The target is an SCP2 domain-containing protein from Bacillaceae.

Target sequence: MIEAVKTFLVKIKEQGHVLPLIHQADVQINLRCEEQTIQLMIKNGTIMSLQNSEAQPTKYEITGTPAAMKKLLEGTEWLRVLEQQRQLKVTAPLRTTLLLESLFFLTKAQNHPLAKII

Starting minibinder sequence: DEKKSFLFAFLYFESILEKIGLKKSPKKIEKAAYKFADFLINGSDEDDEKNEKKFLEIIKDLL

Structure prediction before any mutation:
Amino acid sequence: MIEAVKTFLVKIKEQGHVLPLIHQADVQINLRCEEQTIQLMIKNGTIMSLQNSEAQPTKYEITGTPAAMKKLLEGTEWLRVLEQQRQLKVTAPLRTTLLLESLFFLTKAQNHPLAKII
Amino acid sequence: DEKKSFLFAFLYFESILEKIGLKKSPKKIEKAAYKFADFLINGSDEDDEKNEKKFLEIIKDLL
């Protein structure tokens, strides 16, 4: 899971079409997979991952299998589809869930003609 | 700029419409995208029932 998160963070930070969403957002959510927990934090125009003692308290989480978490972080499947198929469980407000779905899915959109114009 | 601030939402809706097999004009997608970007960026997590209604209103013209 850590390597998939690192790859996601590298890709998403360099995509201009998502910068306005990252710039304004204030989101904290735990990704739980087996025995690993990694927190994603979006704050002050920055998106980062936090582990263990650096993580801030939050009740919001996405829990699932390693395979489902990989699909999510690579943007090969929609967050809400993975949830509907019961491969992930999401405990978060609707607006935050839709914001995260946009970020995760748009990582794959980097080769889209509109994304390249920016 | 305001135009750059909604591009992610445009791509989001374009991808959903393609997945479900609907075709909508770029103008209709753009209108919904602007509202969705505002909803995500300036919205609040306080009330999911209110946010659900707001999201449904945003996508009403796309469906």

All structures and binding effects described here, however plausible, are computed predictions rather than measurements.

## Candidate 1

Phe39Leu, in the binder's second helix, is predicted to be neutral. The aromatic ring lies against target Arg95, whereas leucine gives up that packing and hydrogen-bonds to the arginine through its backbone. The two interactions may roughly offset each other. The starting sequence remains the working design.

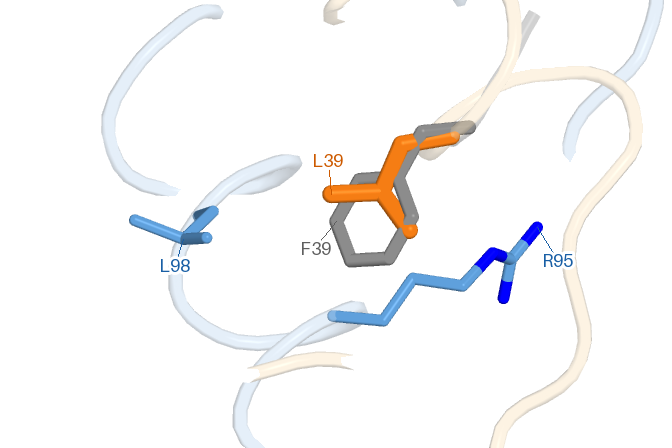
Phe39Leu beside target Arg95 and Leu98, with the old side chain gray, the new one orange and target residues blue. In every panel, a dashed line is a polar contact in that particular model; the text counts only contacts that most of the models share.

## Candidate 2

Phe8Leu/Leu11Glu/Lys19Tyr, all in the first helix, gives a predicted loss. Leu8 adds contacts with target His17 and Val18, but Glu11 largely withdraws from the patch that Leu11 covers: target His17, Leu106, His112 and Leu114. Tyr19 meets target Trp78 and Val81, yet lacks the charge to retain lysine's salt bridge with target Glu77. Any of the three substitutions could contribute.

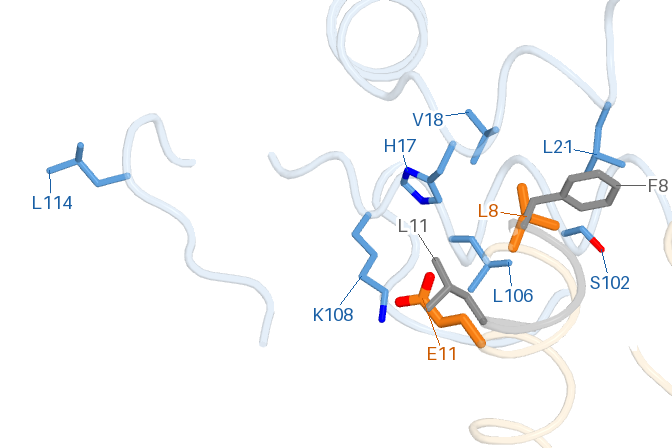
Phe8Leu and Leu11Glu near target His17, Val18, Leu21, Leu106 and Leu114.

## Candidate 3

Phe8Leu/Leu11Glu/Ser15Gly is predicted to be deleterious. Here Glu11 forms a salt bridge with target Lys108 and keeps contact with target Leu106. Gly15, having no side chain, only grazes target Trp78 and Phe105, against which serine rests. Binder Leu7 and Phe10 also lose contacts, so the new ion pair may not repay the sparser packing along the first helix.

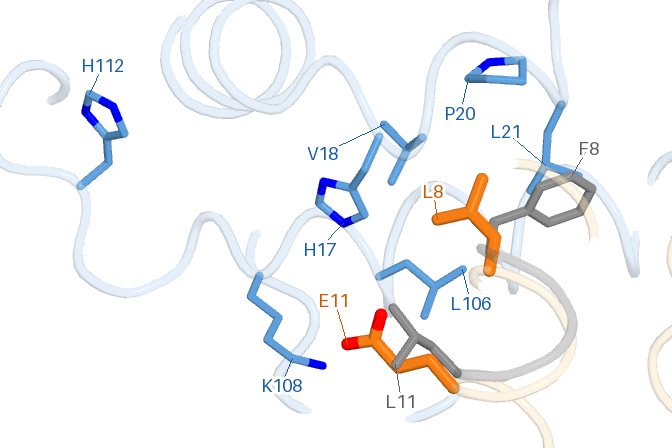
Phe8Leu and Leu11Glu with target His17, Leu21, Leu106 and Lys108.

## Candidate 4

Taken alone, Phe8Leu brings a predicted loss. Leucine reaches the same target residues as phenylalanine, Leu21 and Leu106, but binder Leu11 separates from target His17, and binder Ile41 from target Gln24. With these neighbors, the smaller side chain may seat the binder less well.

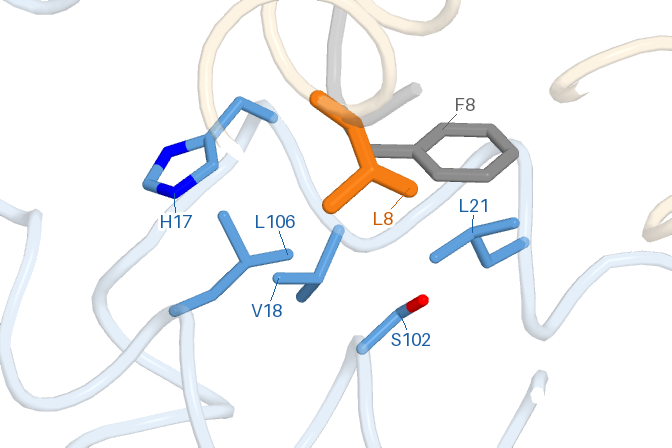
Phe8Leu among target His17, Val18, Leu21, Ser102 and Leu106.

## Candidate 5

Leu11Phe/Tyr12Ile/Asp45Ser produces a large predicted loss. The binder cannot be placed reliably, so only the old contacts offer clues. Tyr12 lies against target Trp78 and Ser102 and hydrogen-bonds to target Glu101. Asp45, in a binder loop, pairs with target Arg95 and hydrogen-bonds to target Thr96. Isoleucine lacks the hydroxyl and serine the charge, while Phe11 adds bulk, but their separate costs are unknown.

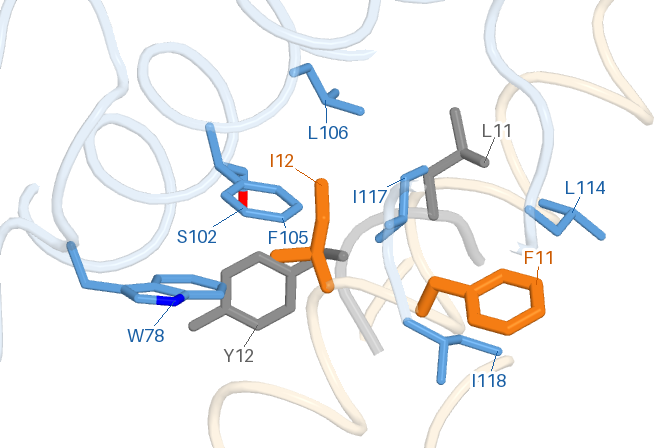
Tyr12Ile and Leu11Phe with target Trp78, Ser102, Phe105, Leu106 and Leu114.

## Candidate 6

Phe8Arg is predicted to be strongly deleterious. Arginine gains a hydrogen bond to the backbone of target His17, but brings a charge up against target Leu21 and Leu106. Shedding water beside these nonpolar side chains probably costs more than the bond returns. Binder Leu7 and Leu11 also lose their hold on target His17.

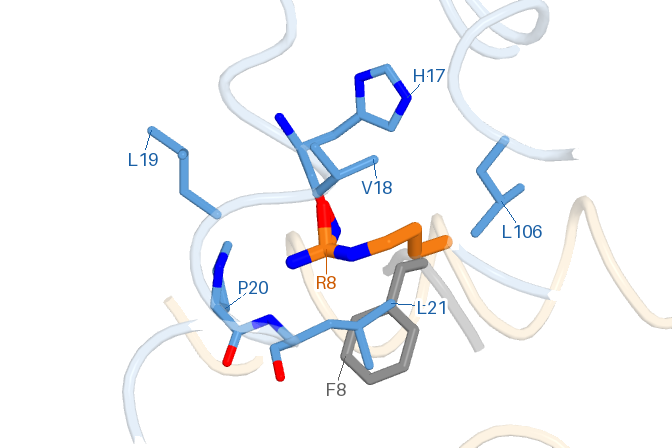
Phe8Arg beside target His17, Leu21 and Leu106.

## Candidate 7

For Ser5Ile/Ile16Met/Asp48Glu, the prediction is a loss. Ile5 keeps serine's contact with target Pro20 and extends to target Leu21, while Glu48 reproduces aspartate's interactions with target Pro93 and Leu94. Met16, however, leaves target Trp78 and merely brushes target Arg80. That lost packing is a possible cause, as are contacts shed by binder Leu7, Phe10 and Leu11.

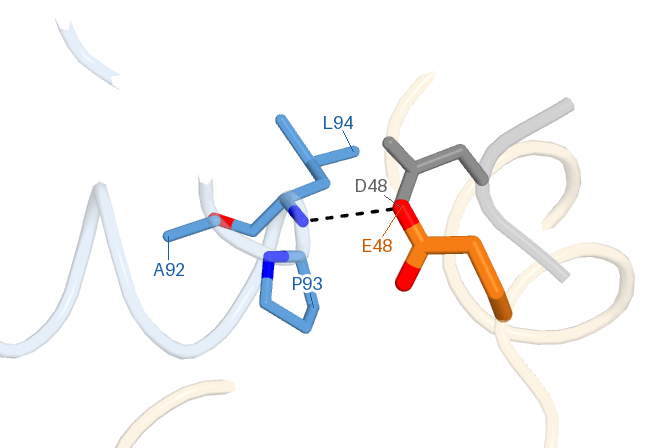
Asp48Glu next to target Ala92, Pro93 and Leu94.

## Candidate 8

Leu11Ile/Ser15Met/Phe36His is predicted to be neutral and is not retained. Ile11 preserves leucine's partners and adds target Ala115. The longer Met15 stays on target Phe105 while exchanging target Trp78 for Ala109 and His112. In the second helix, the more polar His36 abandons phenylalanine's contact with target Leu98. Extra packing on one helix may balance less on the other.

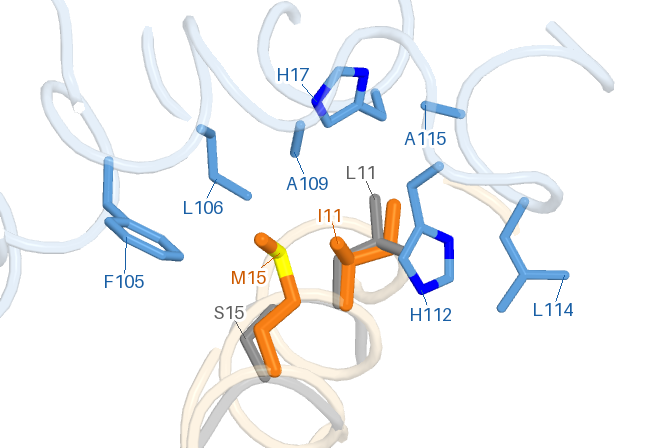
Leu11Ile and Ser15Met with target Phe105, Leu106, Ala109, His112 and Ala115.

## Candidate 9

Ser15Gly/Lys19Arg/Glu52Lys yields a predicted gain and becomes the working design. The contacts do not readily explain it. Arg19, like lysine, pairs with target Glu77 and lies against target Trp78; Gly15 loses packing; and position 52 only skims target Leu94 with either charge. Arginine's flat guanidinium group may suit a carboxylate beside an indole ring, but its effect is not isolated.

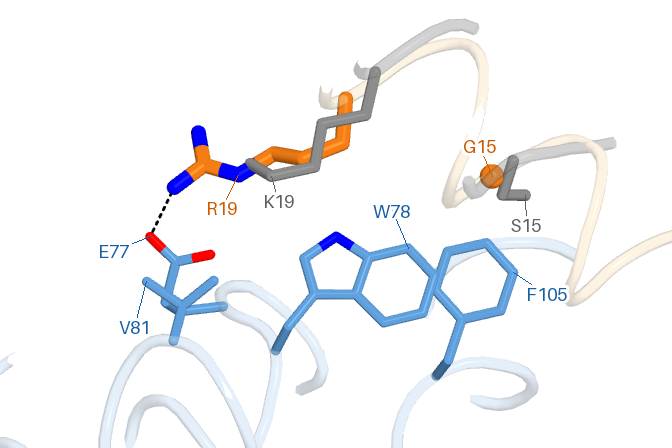
Lys19Arg and Ser15Gly near target Glu77, Trp78, Val81 and Phe105.

## Candidate 10

Asp48Glu, in the third helix, leaves predicted binding essentially unchanged, and aspartate stays. Both acids rest against target Pro93 and Leu94 and hydrogen-bond to the latter's backbone, so the site appears to tolerate an extra methylene. Nearby, binder Phe39 gains a hydrogen bond and binder Asp45 loses one.

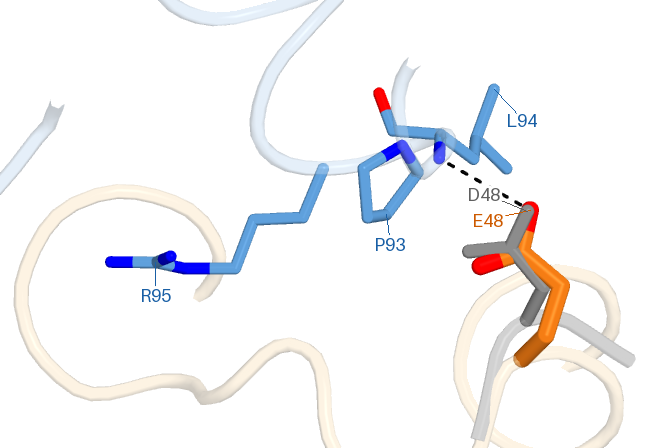
Asp48Glu beside target Pro93, Leu94 and Arg95.

## Candidate 11

Phe8Trp/Asp45Glu/Asn51Asp is predicted to be deleterious. Trp8 retains target Leu21 and Leu106 and adds Ser102, and Asp51 settles against target Arg95. Glu45 keeps its contact with target Pro93 but forfeits the salt bridge to Arg95 and both hydrogen bonds to Thr96. This polar network may require aspartate's shorter reach, although the other substitutions could share the blame.

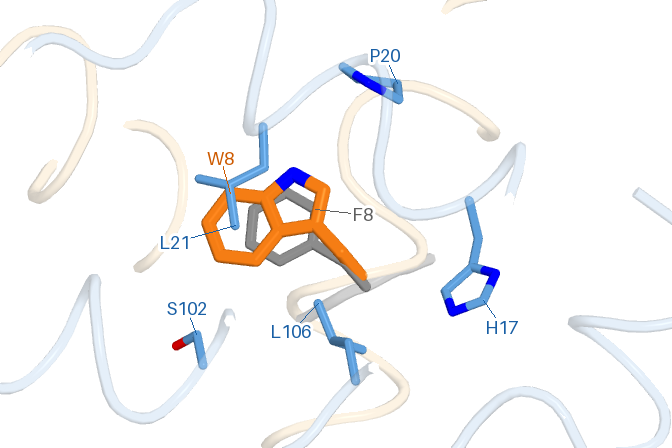
Phe8Trp with target Leu21, Ser102 and Leu106.

## Candidate 12

Ser5Val causes a large predicted loss. Serine sits against target Pro20, whereas valine moves to target Leu21. Binder Phe8 loses that leucine and picks up target Phe105, and binder Leu11 parts from target Leu106. The branched valine may compete for space with the ring one helical turn away, displacing the first helix.

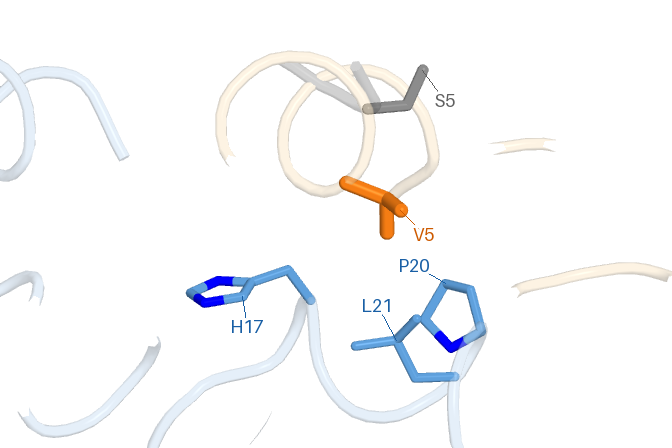
Ser5Val near target His17, Pro20 and Leu21, with the old binder superimposed on the new pose.

## Candidate 13

Ser5Val/Phe8Leu/Ile16Met is predicted to be beneficial, and all three substitutions enter the working design. Val5 now stays on target Pro20, while Leu8 spans target Pro20, Leu21, Leu106 and Ile118. Met16 maintains the contact with target Trp78, and binder Tyr12 gains a hydrogen bond to target Arg80.

Ser5Val alone gives a large predicted loss, and Phe8Leu alone a loss in the starting design. Perhaps leucine makes room for valine while valine fills space the ring vacates, though Met16 may also contribute.

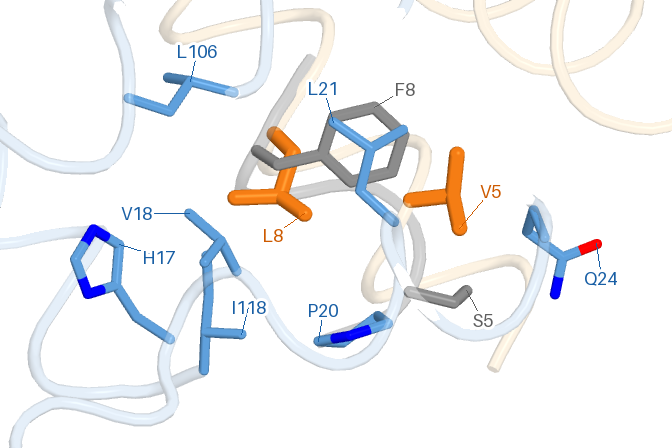
Phe8Leu and Ser5Val among target Pro20, Leu21, Leu106 and Ile118.

## Candidate 14

With Leu8Lys/Arg19Asn/Phe55Val comes a large predicted loss. Lys8 puts a charge at the hydrophobic site and loses target Pro20, Leu21 and Ile118. The short, uncharged Asn19 holds neither Glu77 nor Trp78 of the target. Val55 scarcely reaches target Leu98, whereas phenylalanine engages both it and target Arg80. Three regions suffer at once, so no single cause can be assigned.

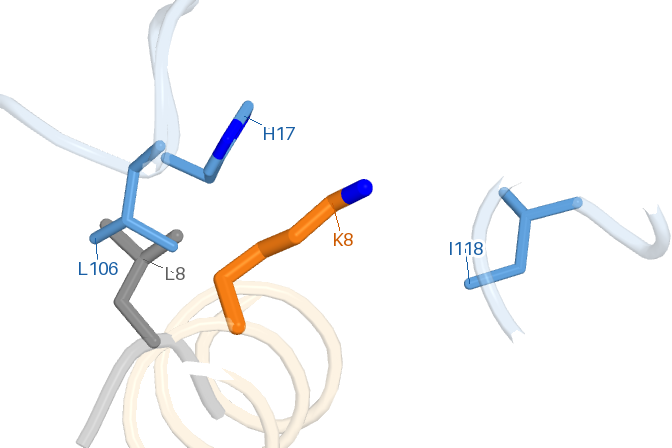
Leu8Lys near target His17, Leu106 and Ile118, with the old binder superimposed on the new pose.

## Candidate 15

In this changed background, Phe39Leu is again predicted to be neutral, and phenylalanine is kept. The backbone hydrogen bond to target Arg95 survives, although the ring's packing and the salt bridge from binder Asp45 disappear. Binder Phe55 gains a contact with target Leu94 as binder Asp48 loses one. An aromatic side chain seems dispensable at position 39.

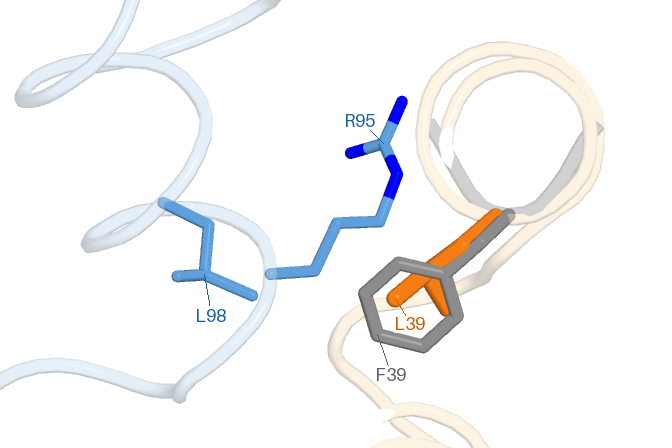
Phe39Leu with target Arg95 and Leu98.

## Candidate 16

Leu11Glu gives a predicted gain and joins the working design. Glutamate retains leucine's contact with target Leu106 but trades target His112, Leu114 and Ala115 for a salt bridge with target Lys108. Its methylenes can cover nonpolar surface while its carboxylate meets the lysine. The same bridge accompanies a predicted loss in candidate 3, so it may pay off only with suitable neighbors, or be outweighed there by the other substitutions.

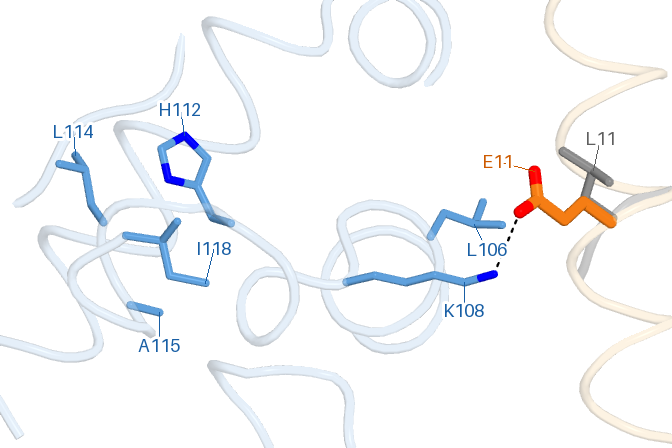
Leu11Glu beside target Leu106, Lys108, His112, Leu114 and Ala115.

## What the target favors

Candidate 16 is the best design overall, with a large predicted gain over the start and a confidently modelled interface. It carries Ser5Val/Phe8Leu/Leu11Glu/Ser15Gly/Ile16Met/Lys19Arg/Glu52Lys.

Final sequence: DEKKVFLLAFEYFEGMLERIGLKKSPKKIEKAAYKFADFLINGSDEDDEKNKKKFLEIIKDLL

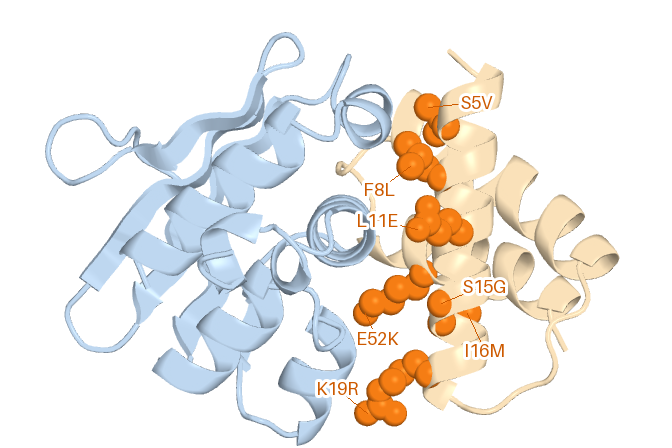
The whole final complex, with the target pale blue, the binder pale orange and side chains that differ from the start as orange spheres.

On the binder's first helix, the predictions favor a hydrophobic residue at position 8 against target Leu21 and Leu106, sized to suit its neighbors: phenylalanine with Ser5, or preferably leucine with Val5 and Met16. Further along, they favor side chains that combine packing with a polar bond: Glu11 to target Lys108, Tyr12 to target Glu101 and Arg80, and Arg19 to target Glu77. Binder positions 12, 16 and 19 together cover target Trp78.

Elsewhere, the favored design presents large nonpolar side chains at positions 36, 39, 40 and 55 to target Leu98, and Asp45 to target Arg95 and Thr96. Binder position 39 accepts leucine, and position 48 either acid.

The predictions disfavor a positive charge at binder position 8 and valine at 5 beside Phe8. Replacing Tyr12 or Asp45, removing the charge at 19 and shrinking Phe55 also appear unfavorable, though that evidence comes only from combined substitutions.